Side-chain substitutions in a nanobody against ferrous iron transport protein A

The target was bacterial ferrous iron transport protein A: MRIQMTTLKELPVGGKALIRKVGGNPVLKKRLLIMGVVPGTRVSVDNVAPLGDPIDIALKGFHLSLRKEEAEFIEVEVL

The starting nanobody, numbered sequentially along its chain, was: DVQLQASGGGSVQAGGSLRLSCVASQNISVFGLLGWYRQVPGSQRERVALIVDDDLEYAGSVEGRFTISRDNAKNSIYLQMNNLKPEDSAVYYCRAFGFNDYWGQGTQVTVSS

In silico complex, binder last:
Amino acid sequence: MRIQMTTLKELPVGGKALIRKVGGNPVLKKRLLIMGVVPGTRVSVDNVAPLGDPIDIALKGFHLSLRKEEAEFIEVEVL
Amino acid sequence: DVQLQASGGGSVQAGGSLRLSCVASQNISVFGLLGWYRQVPGSQRERVALIVDDDLEYAGSVEGRFTISRDNAKNSIYLQMNNLKPEDSAVYYCRAFGFNDYWGQGTQVTVSS
Repeated sequence: MRIQMTTLKELPVGGKALIRKVGGNPVLKKRLLIMGVVPGTRVSVDNVAPLGDPIDIALKGFHLSLRKEEAEFIEVEVL
Repeated sequence: DVQLQASGGGSVQAGGSLRLSCVASQNISVFGLLGWYRQVPGSQRERVALIVDDDLEYAGSVEGRFTISRDNAKNSIYLQMNNLKPEDSAVYYCRAFGFNDYWGQGTQVTVSS
């Protein structure tokens, strides 16, 4: 399986990935990093609401709900 | 800054075995992903075997034949390759990924029929 890069927004329900980079404006980036959305962290998508957001994700030890505008700036390597 | 030194490649007949080693210049326990990838000329680098938060993941083409492991005391990552096939011939790269993404220089594996 080749290395496949995408964003957390594009990752399907049940998809698993490794967080590569957290982008966006400095305020968003800092907030995501503080919440534990950091490079090197394994993430999976638990659920996506009918309109494409919020996106519920699982990280080691906890869960977050993200807007698609936040998720599109989280670059991931598909596992 | 972390440096990864890959070794253990070589030439072997089909059905043979090789053990790859990757030595890191510092502590590997801090990385969320440790792994081996491979690349043939003209192709994209592909996943072979990973350790992700202590879970092992293998490419389907190598499952049952290859075993990834690590020794934190020696800052080393290993790939035991058994029952090698000509299609396993590639340059093998080790990787340590966390806040930063580090790659070894590669070691050539050549399997002849």

All structures and binding effects described here were computed, and only experiments could confirm them.

The first design, L33E/D55Y/G98I, changed one residue in each of the binder's three CDR loops and was disfavored by the calculation. Neither it nor the starting nanobody could be placed reliably on the target, so no contacts explained the difference. The start remained the parent sequence, the best so far and the basis for the next design.

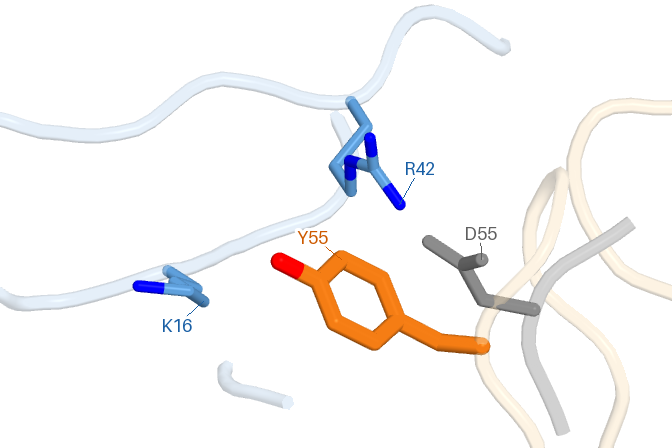
Binder substitution D55Y is shown near target K16 and R42, with the old side chain gray, the new one orange and target residues blue. Only one of the repeated predictions is pictured each time, with dashes for its possible hydrogen bonds; some don't hold up in repeat predictions, and the text doesn't count them.

With L33V/V52I/F97Y, again spread across the three loops, predicted binding was weaker. These conservative changes left the binding mode unresolved and were not kept.

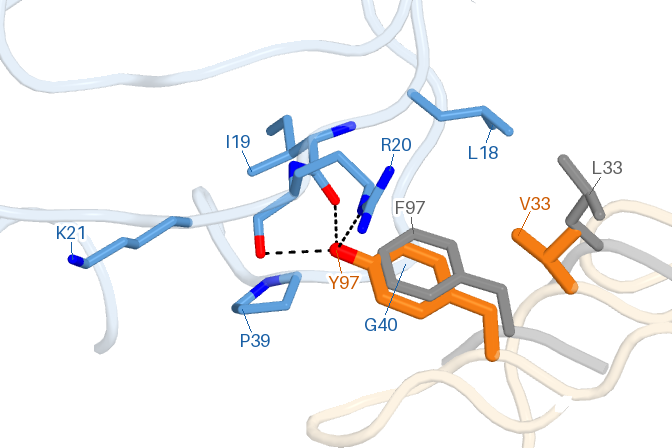
F97Y and L33V are shown with target L18, R20, P39 and G40.

G98Y, in CDR3, was strongly favored by the calculation. The nanobody now adopted a defined position, with Y98 resting against target V38 and T41. Glycine has no side chain and leaves a loop flexible, so tyrosine probably supplied missing packing surface and may also have steadied CDR3. This design became the parent sequence.

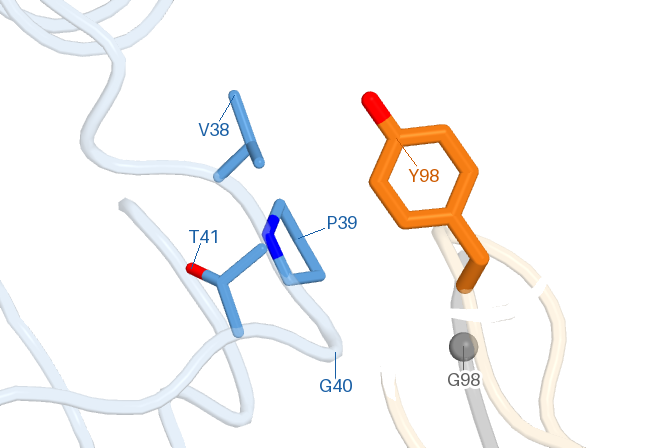
G98Y is shown beside target V38, P39, G40 and T41.

The neighboring substitution F97W was predicted to be very damaging. F97 had lain against target L18, R20, P39 and G40, whereas the tryptophan variant had no reliable placement. The larger ring may have been hard to accommodate in this parent sequence.

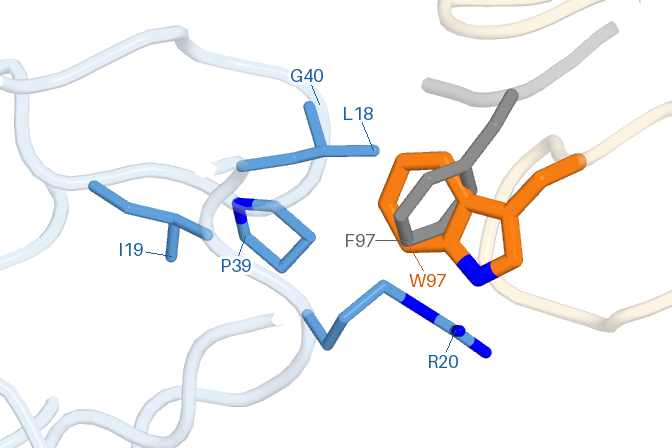
F97W is shown with target L18, I19, R20, P39 and G40.

R95K, also in CDR3, made predicted binding much weaker. R95 had formed a salt bridge with target E77 despite lying near the positive target R20. Lysine kept the charge but lost the defined complex, suggesting that arginine's reach or its forked hydrogen-bonding group mattered.

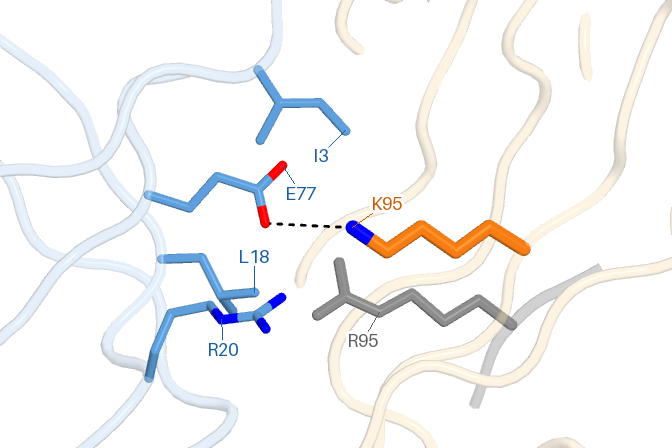
R95K is shown with target I3, L18, R20 and E77.

V30I/E57Y/F99I was predicted to be advantageous. Binder position 30, in CDR1, made no persistent contact before or after. In CDR2, E57 had formed salt bridges with target K16 and R42, while Y57 hydrogen-bonded to R42 and packed against target L79, using both the polar and nonpolar character of tyrosine. In CDR3, I99 gave up phenylalanine's contact with target L33 but kept the packing against target V38 and the backbone hydrogen bond to target P39.

Elsewhere, binder D53 gained a salt bridge to target R42, losing a hydrogen bond to that residue's backbone and a contact with target K60, and binder E46 lost contact with target M1. No single substitution could be credited, and all three entered the parent sequence.

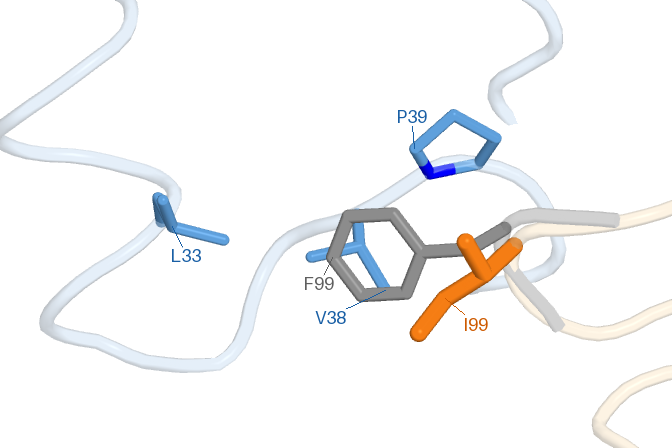
F99I is shown beside target L33, V38 and P39.

The predicted effect of D55E/Y98G/I99F was strongly negative. E55 kept the CDR2 salt bridge to target R42, but G98 only grazed target P39 and G40 where tyrosine had covered target V38 and T41. F99 touched P39 without the backbone hydrogen bond or the V38 contact. Binder D53 also lost its salt bridge, and binder F97 its contact with P39. Given the earlier gain from G98Y, removing that ring was a likely contributor.

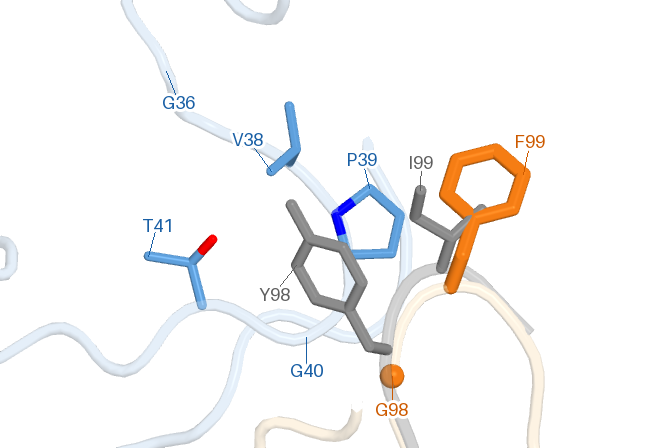
Y98G and I99F are shown with target V38, P39, G40 and T41.

Y57V/R95L/F97S was heavily disfavored, and no dependable complex emerged. It removed the hydroxyl group available to target R42, the charge paired with target E77 and the ring lying against target L18 and P39. Any of these losses could have mattered.

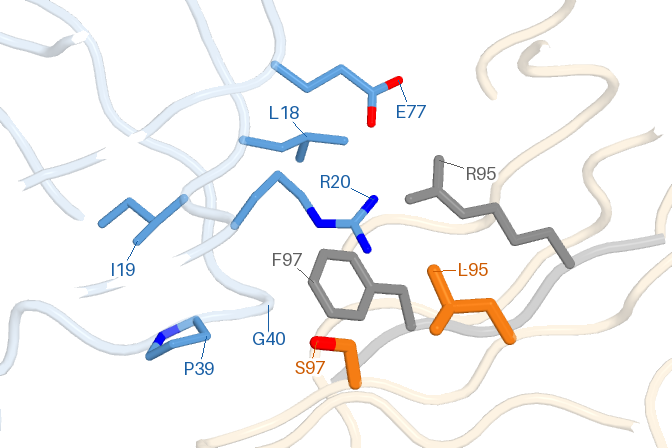
F97S and R95L are shown with target L18, R20, P39 and E77.

For D53N/Y57R/F97I, predicted binding was far weaker, and the nanobody's position became uncertain. Neutralizing D53 and introducing R57 made CDR2 more positive where it had faced target R42, a plausible source of repulsion. Isoleucine may also have been a poor match for the surface that the flat F97 ring had covered.

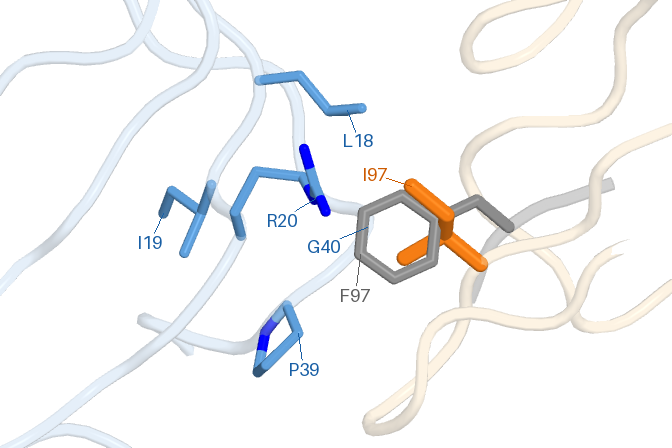
F97I is shown near target L18, I19, R20, P39 and G40.

G32H/Y98F/I99V was predicted to be highly damaging. In CDR1, G32 had only brushed target G40, while H32 packed against it and hydrogen-bonded to its backbone. V99 retained the contacts of isoleucine, and F98 kept target V38 but lost target T41. The missing tyrosine hydroxyl or crowding by histidine might have been costly, but the contacts did not clearly explain so large a decline.

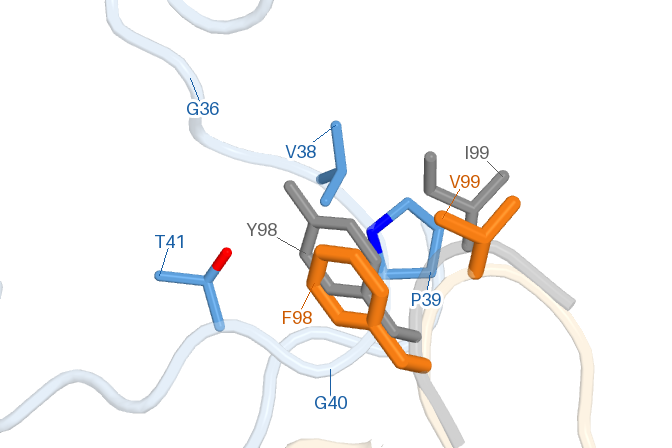
Y98F and I99V are shown beside target V38, P39 and T41.

The calculation strongly disfavored L33F/D53N/D55I and found no convincing placement for it. Binder L33, in CDR1, had packed against target L18, and both aspartates had formed salt bridges with target R42. Losing both acidic partners of that arginine was one possible cause, and the added bulk of F33 another.

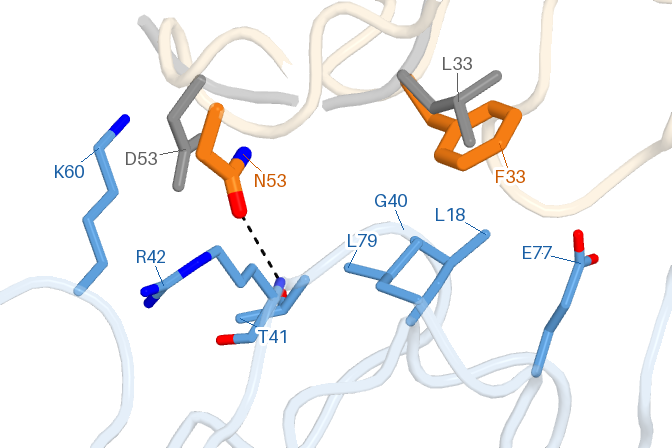
D53N and L33F are shown with target L18, R42, K60 and L79.

Y57E/Y98G/I99L had a large negative predicted effect and left the binding mode undefined. Restoring the starting residues at binder positions 57 and 98 removed the rings that had met target L79, V38 and T41. This again suggested a role for Y98, although the reshaped side chain at 99 could also have contributed.

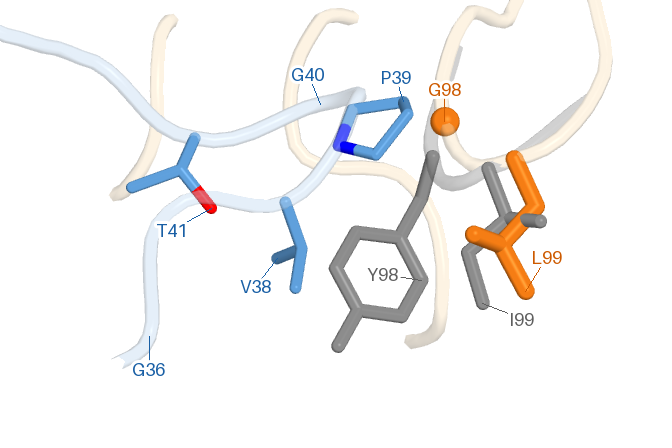
Y98G and I99L are shown near target V38, P39, G40 and T41.

F97W was then tried on the parent sequence containing V30I/E57Y/F99I, and predicted binding was much weaker. This time the complex remained defined. W97 kept the contacts with target L18, R20, P39 and G40 and also reached target I19 and E77. Those contacts did not explain the decline, and they showed that touching more of the target need not improve a design.

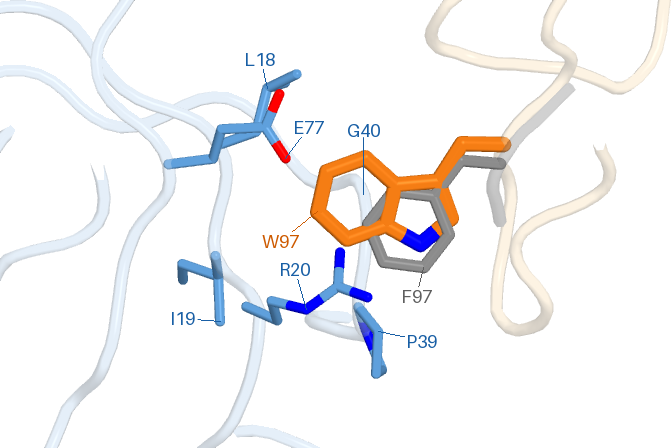
F97W is shown with target L18, I19, R20, P39, G40 and E77.

R95T was predicted to be severely damaging, and the nanobody could no longer be positioned reliably. Short, neutral threonine could not replace the salt bridge to target E77. As with lysine, the result suggested a specific need for arginine.

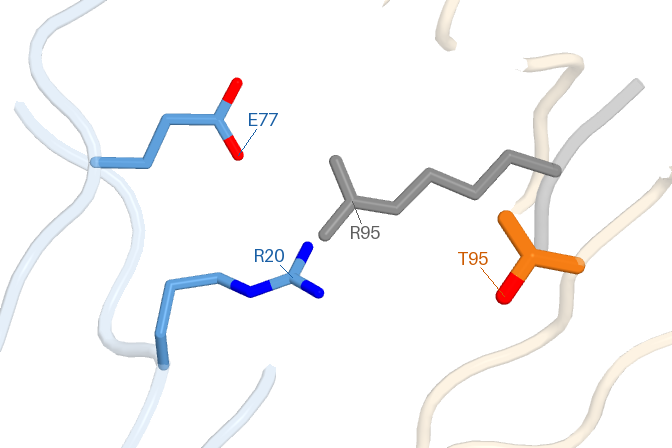
R95T is shown beside target R20 and E77.

G32Y/A59I/F97L was strongly disfavored and yielded no trustworthy complex. The small binder residues G32 and A59, the latter in CDR2, had only skimmed target G40 and M1, respectively, so larger ones may have lacked room. Leucine also removed the aromatic face at 97 that had met target L18, R20, P39 and G40.

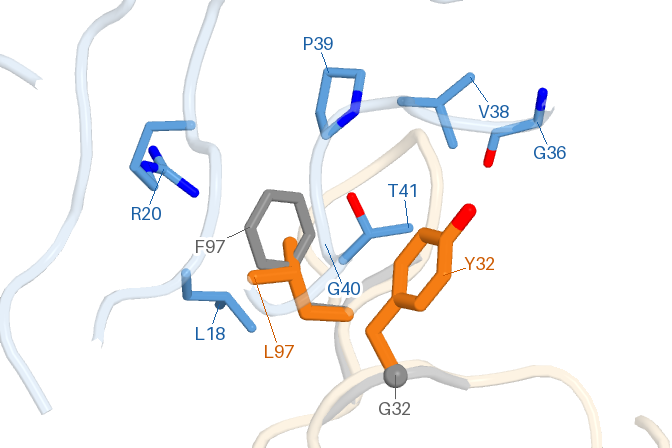
F97L and G32Y are shown near target L18, R20, P39 and G40, with the variant laid onto the earlier design's pose.

With G32L/D53R/F97N, predicted binding weakened greatly and the placement was again uncertain. The design added bulk beside target G40, reversed a charge that had paired with target R42, and replaced a nonpolar ring with a small amide. Each was a plausible liability, but their effects could not be separated.

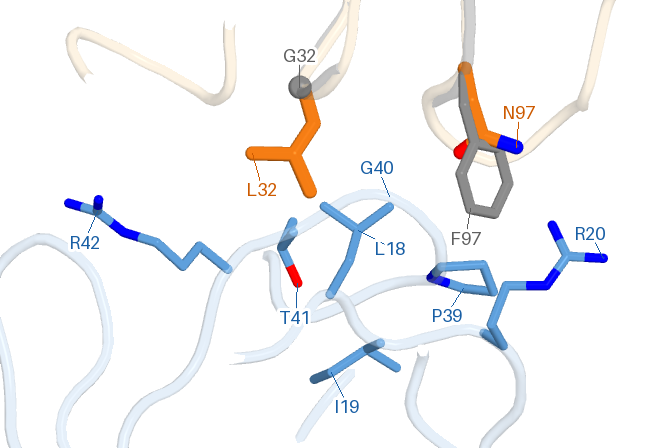
F97N and G32L are shown near target L18, R20, P39 and G40, with the variant superimposed on the earlier design's pose.

L50P/F97W/D101E was favored by the calculation and became the parent sequence. In CDR2, L50 had lightly touched target L79, while P50 made no lasting contact. W97 covered the same target residues as phenylalanine, plus I19. In CDR3, E101 kept aspartate's salt bridge to target R20 but lay near the negative target E77. Elsewhere, binder R45 gained a backbone hydrogen bond with target I3, binder E46 and V52 gained packing against target M1 and L18, respectively, and binder R47 lost contact with L79.

F97W alone had twice been strongly disfavored, so its effect appeared to depend on its companions. P50, E101 or both may have adjusted the fit to admit the larger ring, or simply outweighed its cost.

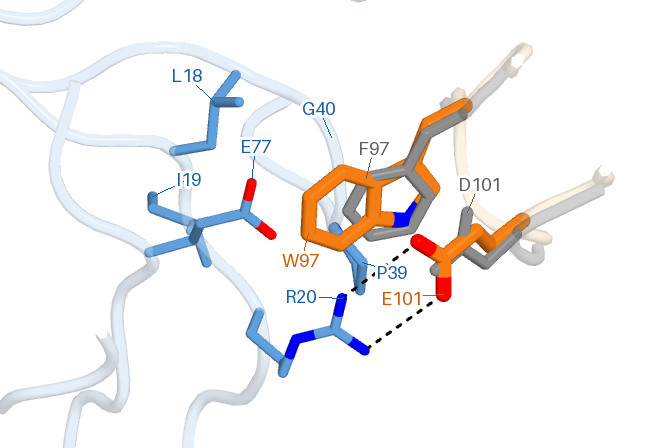
F97W and D101E are shown with target L18, I19, R20, P39 and E77.

D55T/R95G/Y98N made predicted binding far weaker, with no well-defined complex. It removed the charges paired with target R42 and E77 and the ring against target V38 and T41, probably undermining several parts of the interface at once.

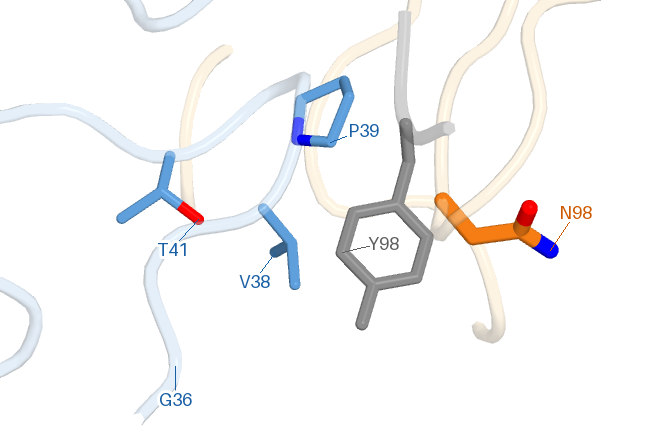
Y98N is shown beside target G36, V38, P39 and T41.

The predicted effect of R95E was strongly negative, and the binding mode was unresolved. Glutamate might in principle have paired with target R20, but it replaced the attraction to target E77 with likely repulsion. Like lysine and threonine, it did not stand in for arginine.

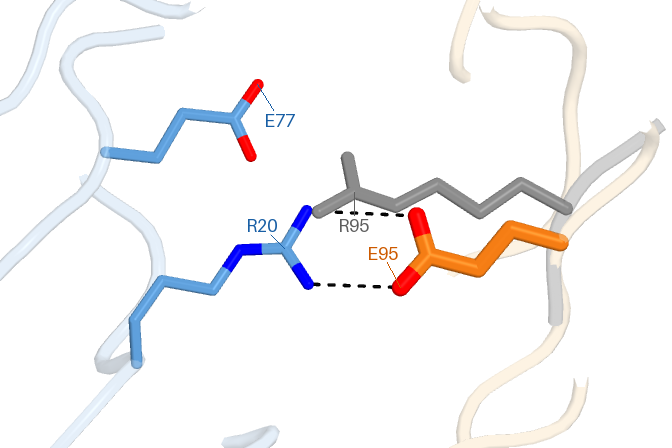
R95E is shown near target R20 and E77.

The best design overall carried V30I/L50P/E57Y/F97W/G98Y/F99I/D101E, with a confidently modelled interface and much stronger predicted binding than the start. Its sequence was: DVQLQASGGGSVQAGGSLRLSCVASQNISIFGLLGWYRQVPGSQRERVAPIVDDDLYYAGSVEGRFTISRDNAKNSIYLQMNNLKPEDSAVYYCRAWYINEYWGQGTQVTVSS

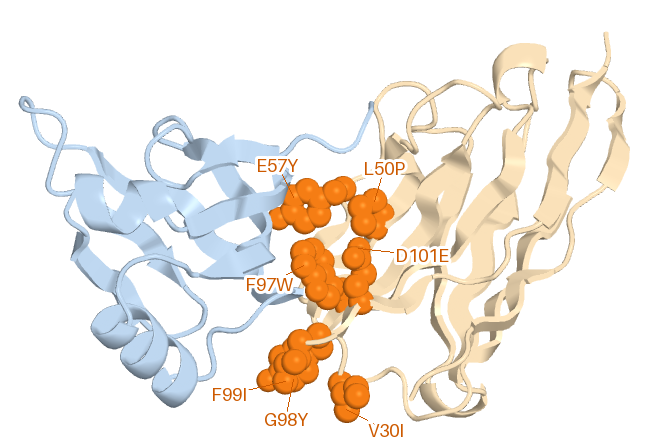
The whole final complex is shown with the target pale blue, the binder pale orange and the side chains that differ from the start as orange spheres.

Against this target, the predictions most clearly favored two CDR3 residues: tyrosine at 98, packed against target V38 and T41, and arginine at 95, paired with target E77. Binder position 97 appeared to need an aromatic ring over target L18, R20, P39 and G40, either phenylalanine or, only alongside P50 and E101, tryptophan. Less directly, the predictions supported a nonpolar residue at 99 with its backbone bonded to target P39, an acid at 101 facing target R20, and binder D55 and Y57 around target R42. Binder L33 and V52 supplied nonpolar packing against target L18, while framework residues Y37, Q44 to R47 and W103 met target M1 to I3, a set of contacts never tested directly.

The predictions argued against replacing binder R95, even with lysine, and against introducing W97 alone. Designs that removed the ring at 97 or 98, enlarged binder G32 or stripped acidic residues from beside target R42 were also disfavored, although those substitutions always came with others.